Scientist: The starting design is a 65-residue minibinder against guanylate kinase from an Armatimonadota bacterium.

Target: MRGRLVILSGPSAVGKDTLIRRWRDRNPRVERVITCTTRAPREGEVNGKDYYFLSRQEFIKKRESGELLESEPVYTETLYGTPKADVERLLSEGKIAVLNIDVKGAKNIKRQYPDALTVFILPPSLDELRNRLLGRNPNEDPVRVQERLKRAEMEIAESDWYEVRIVNDDIDRAVDQLEAAVS

Starting design: RKITVRYRHTFPEEDELFARIVLVLYEKGYVFDEKNKLVSYTPLKVEEKREDGIITYTFEVEVDE

The predicted pose of the binder on its target:
Amino acid sequence: MRGRLVILSGPSAVGKDTLIRRWRDRNPRVERVITCTTRAPREGEVNGKDYYFLSRQEFIKKRESGELLESEPVYTETLYGTPKADVERLLSEGKIAVLNIDVKGAKNIKRQYPDALTVFILPPSLDELRNRLLGRNPNEDPVRVQERLKRAEMEIAESDWYEVRIVNDDIDRAVDQLEAAVS
Amino acid sequence: RKITVRYRHTFPEEDELFARIVLVLYEKGYVFDEKNKLVSYTPLKVEEKREDGIITYTFEVEVDE
Repeated sequence: MRGRLVILSGPSAVGKDTLIRRWRDRNPRVERVITCTTRAPREGEVNGKDYYFLSRQEFIKKRESGELLESEPVYTETLYGTPKADVERLLSEGKIAVLNIDVKGAKNIKRQYPDALTVFILPPSLDELRNRLLGRNPNEDPVRVQERLKRAEMEIAESDWYEVRIVNDDIDRAVDQLEAAVS
Repeated sequence: RKITVRYRHTFPEEDELFARIVLVLYEKGYVFDEKNKLVSYTPLKVEEKREDGIITYTFEVEVDE
């Protein structure tokens, strides 16, 4: 039986990675799709678990050979992309493949996989959203803060494009809603 | 039924961009109540007042019963 692709989006402040880990703990069919990136790994990140950490040359080679379902434009400083082989493998294994990506990637993947379930995760509170978007690092470059805020605005403006919207106010209730949506 | 929900923000530098995010949430049918919890509703109107470094949004919404 073919698996199900779940496209998960929402502002960075909503705890999407923690939600996916709890969902997998409760449902072993759930697997997170590991995406490709050209940024360096941060402390504690593991190649092949958090991301596939690629050089820019390796990334572009994968894009040119058709190995990525979607990716950032080549002029982007840090590239992110979704590996086709991993998605297809998870689906062939009957897994619930969860892809955590932004709205532009989500629309791209939905065109290629029309049966994919699109889910937008809303923040639990205004205070939490504000703190995550504004309060990460008081010495952070204001340009990065502005970019994060503008990206969040754009993503929320597109939230009604998604088939399912879930407020992550109680992680187990949010998982219950995800389980119901894939059934 | 109709209720009034009010948000107030003080302005340090990037809070104006954050205020726009609150407005977009409202336009999509989401507002944070007096305890800053997200609620869903049918929006009716919004008023914005800017005074002394404070943005105040006043939303009139219709909730399902």

How does it sit?

Colleague: Its first helix lays L17, F18, I21, V24 and L25 against a helical target surface that includes L126, L129, L149 and I156. Binder D15, R20 and K28 form salt bridges with target R130, E153 and D160, respectively. From the binder's strands, Y30, F32, N36 and L38 meet the target stretch from L122 to D127. All structures and binding outcomes here are computed, not measured.

Scientist: With that as the reference, what does E60Y do?

Colleague: Predicted affinity rises sharply, and this mutant becomes the reference. Position 60, on the binder's fifth strand, makes no lasting contact with the target as either glutamate or tyrosine, so the contacts don't explain the gain.

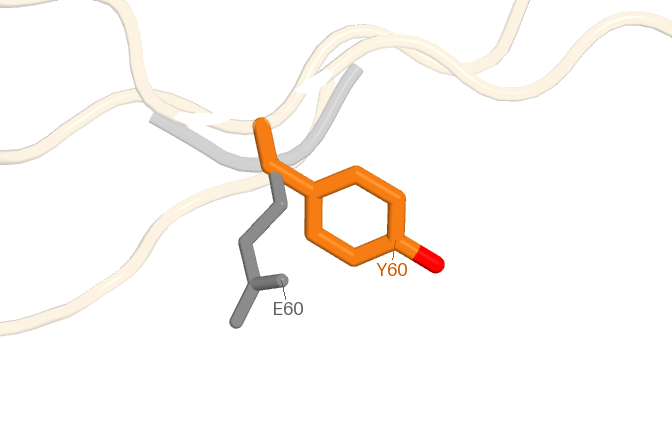
E60Y, with the old side chain gray and the new one orange; target residues, blue in close-ups, are too distant to appear. In every panel, a dashed line is a polar contact in that particular model; the discussion ignores those that don't recur across predictions.

Scientist: What about L38G, on the third strand?

Colleague: Predicted affinity falls steeply. The leucine rests against target L122, P123 and V167, and its backbone hydrogen-bonds to that of P124. The mutant cannot be placed reliably on the target. Glycine probably both removes the nonpolar packing and loosens the strand.

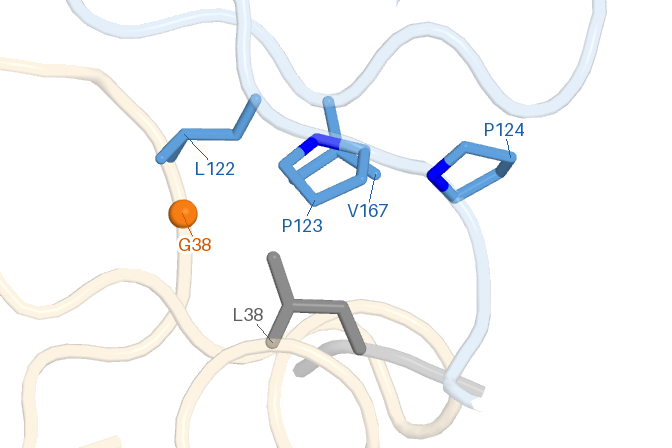
L38G laid onto the reference pose, with target L122, P123, P124 and V167.

Scientist: And H9T, on the first strand?

Colleague: It is inferior by the score. Histidine lies against target L126, whereas threonine only grazes it, suggesting that the shorter side chain leaves that leucine less covered.

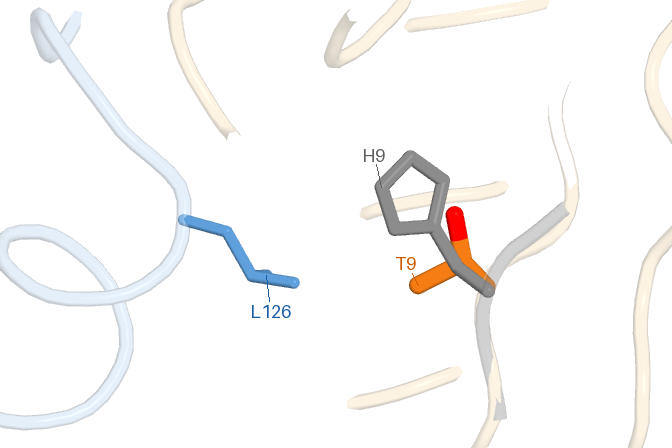
H9T beside target L126.

Scientist: What happens with F18R and R20L together in the helix?

Colleague: There is a large fall in predicted affinity, and no dependable pose emerges. Binder F18 normally nestles among target L126, L129, R130, L133, L134 and L149, while binder R20 pairs with target E153. Putting a positive charge among leucines and beside an arginine could be costly, as could losing the salt bridge, but their effects can't be separated.

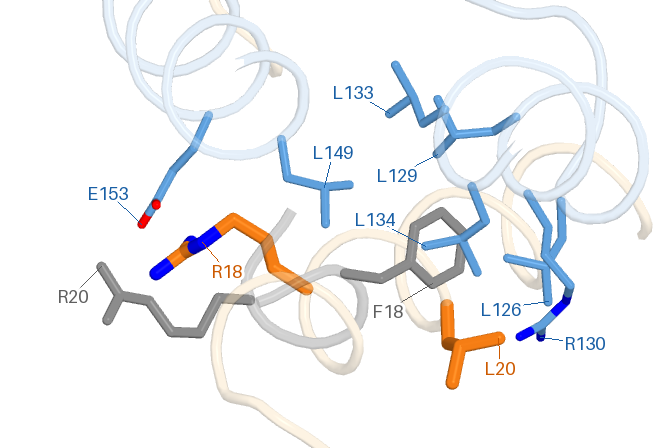
F18R and R20L laid onto the reference pose, with target residues including L129, R130, L149 and E153.

Scientist: How does F18I fare alone?

Colleague: Predicted affinity falls. Isoleucine keeps target R130, L133, L134 and L149 but no longer reaches L126 or L129. Binder F11 and I21 pick up those leucines, while binder L38 loses target P123. The broad ring seems to fill this hydrophobic patch better than a smaller, branched side chain.

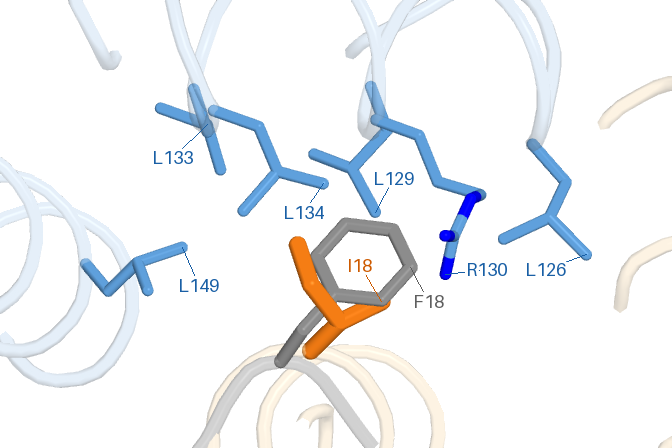
F18I among target L126, L129, R130, L133, L134 and L149.

Scientist: What about D15N, in the loop before the helix?

Colleague: Predicted affinity is essentially unchanged, so the reference stays. Despite its salt bridge in the starting design, the aspartate only brushes target R130 and L134 in the reference, and asparagine brushes L134. The charge apparently contributes little here.

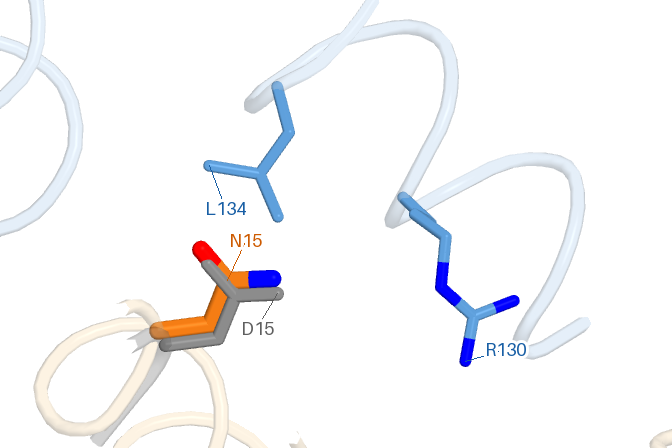
D15N near target R130 and L134.

Scientist: And T10E with Y30F?

Colleague: That mutant is far inferior by the score. Binder T10 skims target R130, while glutamate finds no stable partner. On the second strand, Y30 lies against target L122 and R165 and hydrogen-bonds to R165. Phenylalanine keeps the packing and adds target S159, but lacks the hydroxyl for that bond. Binder F18, F32 and L38 also shed some packing. The lost bond may matter, though neither mutation is isolated.

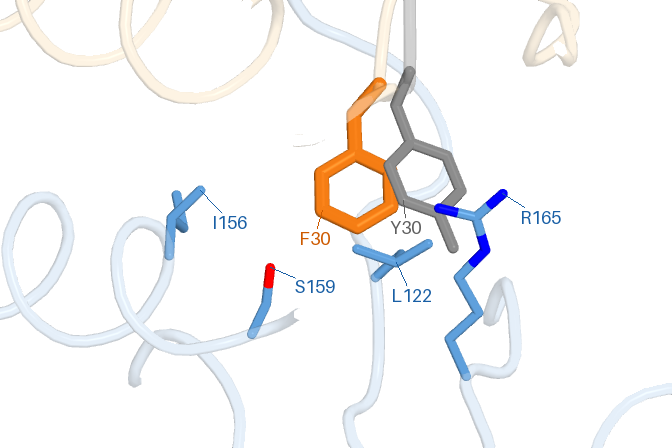
Y30F with target L122, I156, S159 and R165.

Scientist: What does N36Y do on the third strand?

Colleague: Predicted affinity drops a long way. Asparagine sits against target L126, and their backbones share a hydrogen bond. Tyrosine holds no persistent contact, and binder Y30 also loses its packing with target R165. The ring may be too bulky to let the strand lie close.

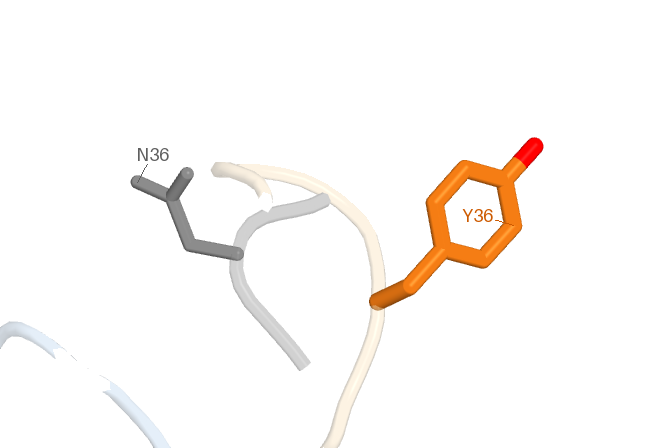
N36Y, with the old binder laid onto the new pose and no target residue near enough to draw.

Scientist: And N36M?

Colleague: It too is far inferior by the score. The backbone bond moves from target L126 to P124, and methionine leans on S125. Binder F18, F32 and L38 lose target L126, L129 and P123, respectively. Both replacements give up the bond to L126, so compact, polar asparagine probably helps align this strand.

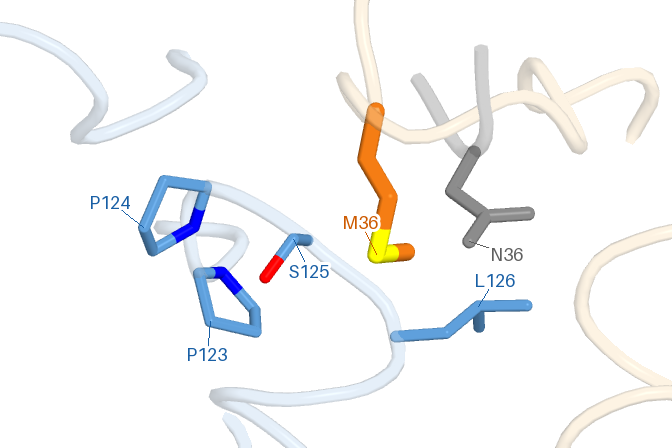
N36M, with the old binder laid onto the new pose, beside target P123, P124, S125 and L126.

Scientist: How about L25F with F32M?

Colleague: Predicted affinity falls heavily. In the helix, L25 touches target I156, and phenylalanine extends to L122, P123 and L129 as well. On the second strand, F32 covers target S125, L126 and L129, but methionine keeps only L126. Binder F18 also loses target L133 and L134. The added ring might displace its neighbors, although either mutation could be responsible.

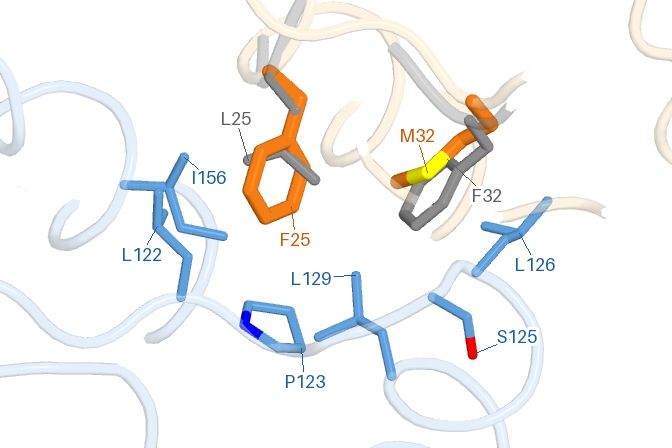
L25F and F32M with target L122, P123, S125, L126, L129 and I156.

Scientist: What does K28F do, farther along the helix?

Colleague: By the score it is much inferior. Both side chains lie against target A157 and D160, but only lysine hydrogen-bonds to the A157 backbone and forms a salt bridge with D160. Packing alone apparently can't replace those polar interactions at this acidic spot.

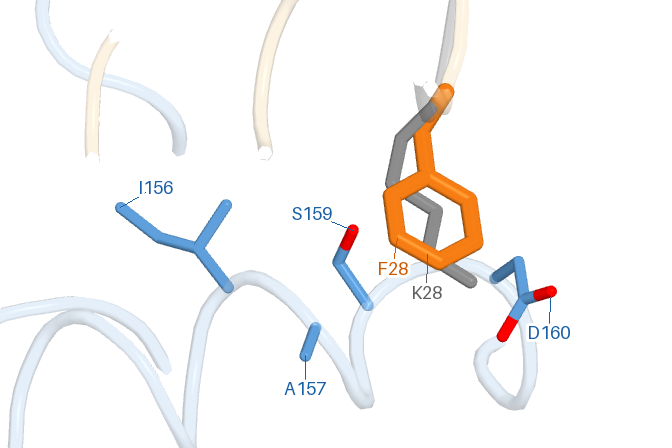
K28F with target I156, A157, S159 and D160.

Scientist: And F32V by itself?

Colleague: Predicted affinity goes down. Valine retains target L126 but gives up S125 and L129. Binder F18 loses target L133, and binder N36 loses its packing with L126. New contacts from binder K28 and Y30 to target R165 and V167 don't seem to make up for the reduced coverage.

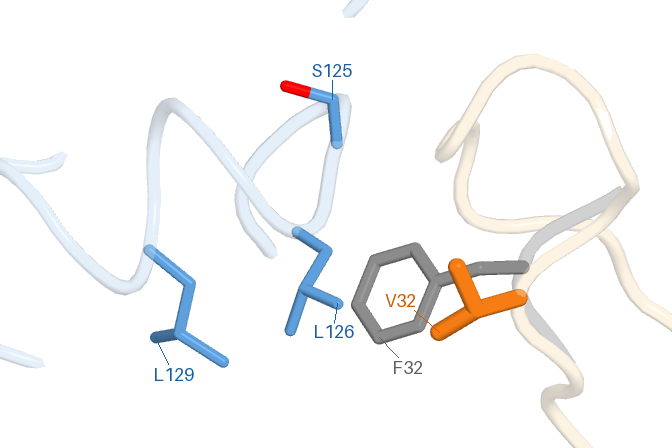
F32V beside target S125, L126 and L129.

Scientist: What comes of pairing F11I with R20L?

Colleague: Predicted affinity falls sharply, and the mutant has no trustworthy placement. In the reference, F11 on the first strand only skims target L126 and R130, whereas binder R20 has its salt bridge to E153. Both mutants carrying R20L fare badly, which points toward that bridge, but the mutation never appears alone.

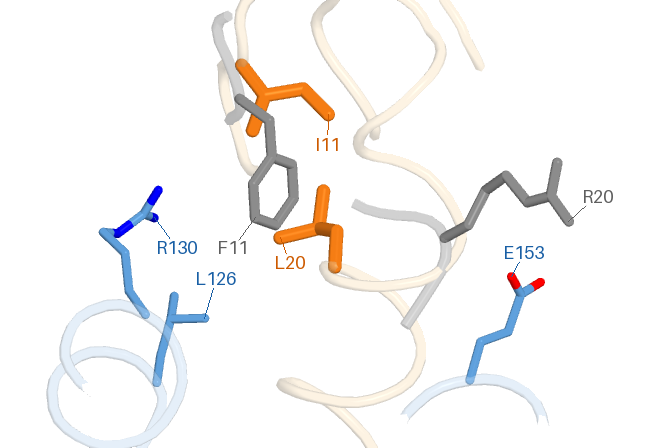
F11I and R20L laid onto the reference pose, with target L126, R130 and E153.

Scientist: What about S40P with Y41R?

Colleague: Predicted affinity rises, and both mutations join E60Y in the reference. They sit where the third strand runs into a loop, and neither position holds a target contact before or after. Elsewhere, the backbone of binder K28 gains a hydrogen bond to target R165, and binder Y30 reaches V167. The effect may be indirect, through how the binder settles, and neither mutation can be credited alone.

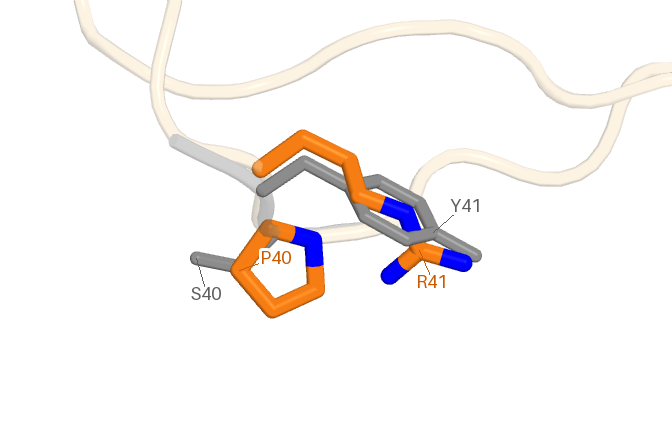
S40P and Y41R, with no target residue near enough to draw.

Scientist: How does F32N compare with that reference?

Colleague: It is about level by the score and isn't kept. Asparagine gives up target S125 and L129 but stays against L126 and hydrogen-bonds to its backbone. Binder V22 gains L126 and binder N36 bonds to target D127, while binder F18 loses part of its leucine patch. The new polar bonds, absent with valine, may offset the lost packing.

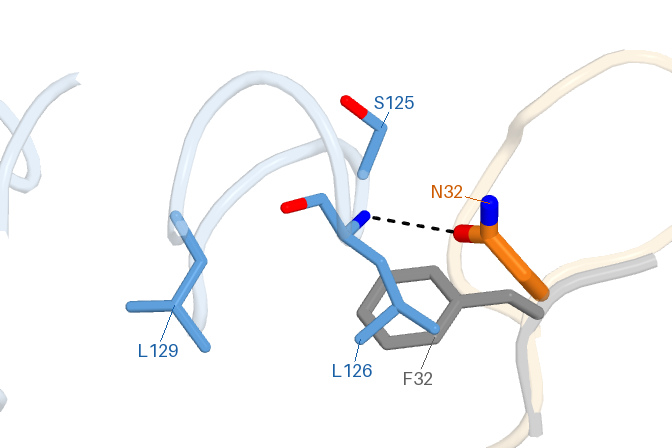
F32N beside target S125, L126 and L129.

Scientist: And F11M with K37Y?

Colleague: The pair is inferior by the score. Methionine loses the light touch that F11 has on target L126 and R130. On the third strand, lysine and tyrosine alike just graze target P124 and S125. Such faint contacts don't clearly explain the decline.

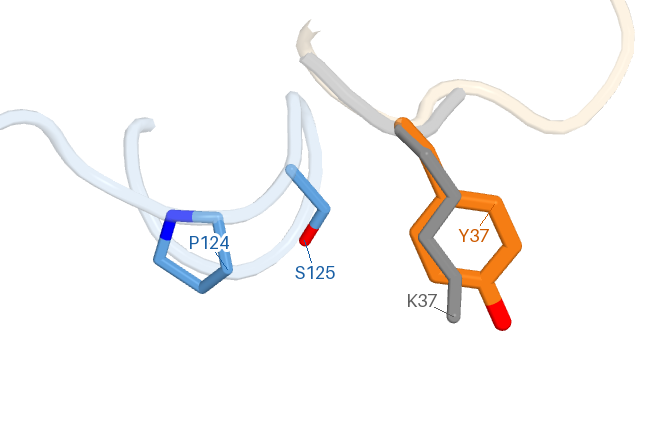
K37Y near target P124 and S125.

Scientist: What does L17D do in the helix?

Colleague: Predicted affinity holds roughly steady, and the reference keeps leucine. That leucine rests on target Q146 and L149, while aspartate stays against L149 and hydrogen-bonds to Q146. The bond plausibly compensates for the smaller nonpolar surface.

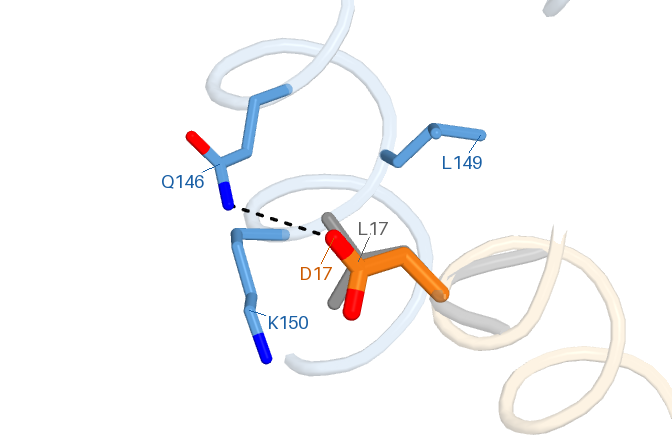
L17D with target Q146, L149 and K150.

Scientist: Which design is best overall?

Colleague: The one carrying S40P, Y41R and E60Y. Its interface is confidently modelled and its predicted affinity is far above the start's, although none of those residues steadily touches the target.

Its sequence is: RKITVRYRHTFPEEDELFARIVLVLYEKGYVFDEKNKLVPRTPLKVEEKREDGIITYTFYVEVDE

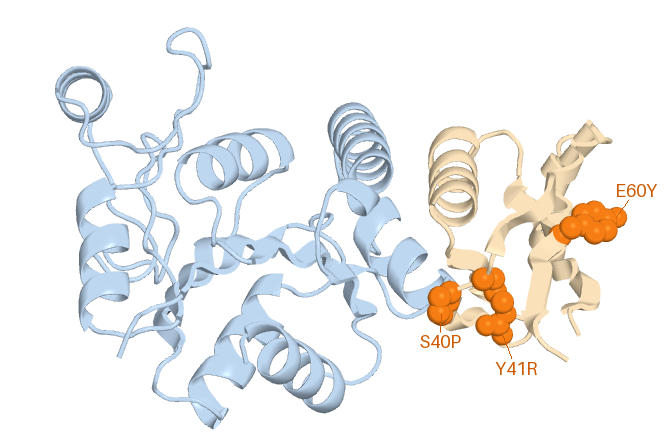
The whole final complex, with the target pale blue, the binder pale orange, and the S40P, Y41R and E60Y side chains as orange spheres.

Scientist: So what does this target want from a binder?

Colleague: The predictions favor a hydrophobic helix face, with an aromatic F18 in the target's leucine patch and I21, V24 and L25 covering target L149, I156 and A157. They favor positive side chains alongside it: K28 for target D160 and, less certainly, R20 for E153. On the binder's strands, they favor a compact N36 and a nonpolar L38, with backbone bonds to target L126 and P124, plus H9 near L126 and probably tyrosine at 30 beside target R165.

Binder positions 17 and 32 tolerate polar replacements that form hydrogen bonds, and 15 can lose its charge. The predictions argue against glycine at 38, tyrosine or methionine at 36, a nonpolar ring at 28, and smaller branched residues at 9, 18 or 32. They favor preserving this contact face while exploring positions outside it.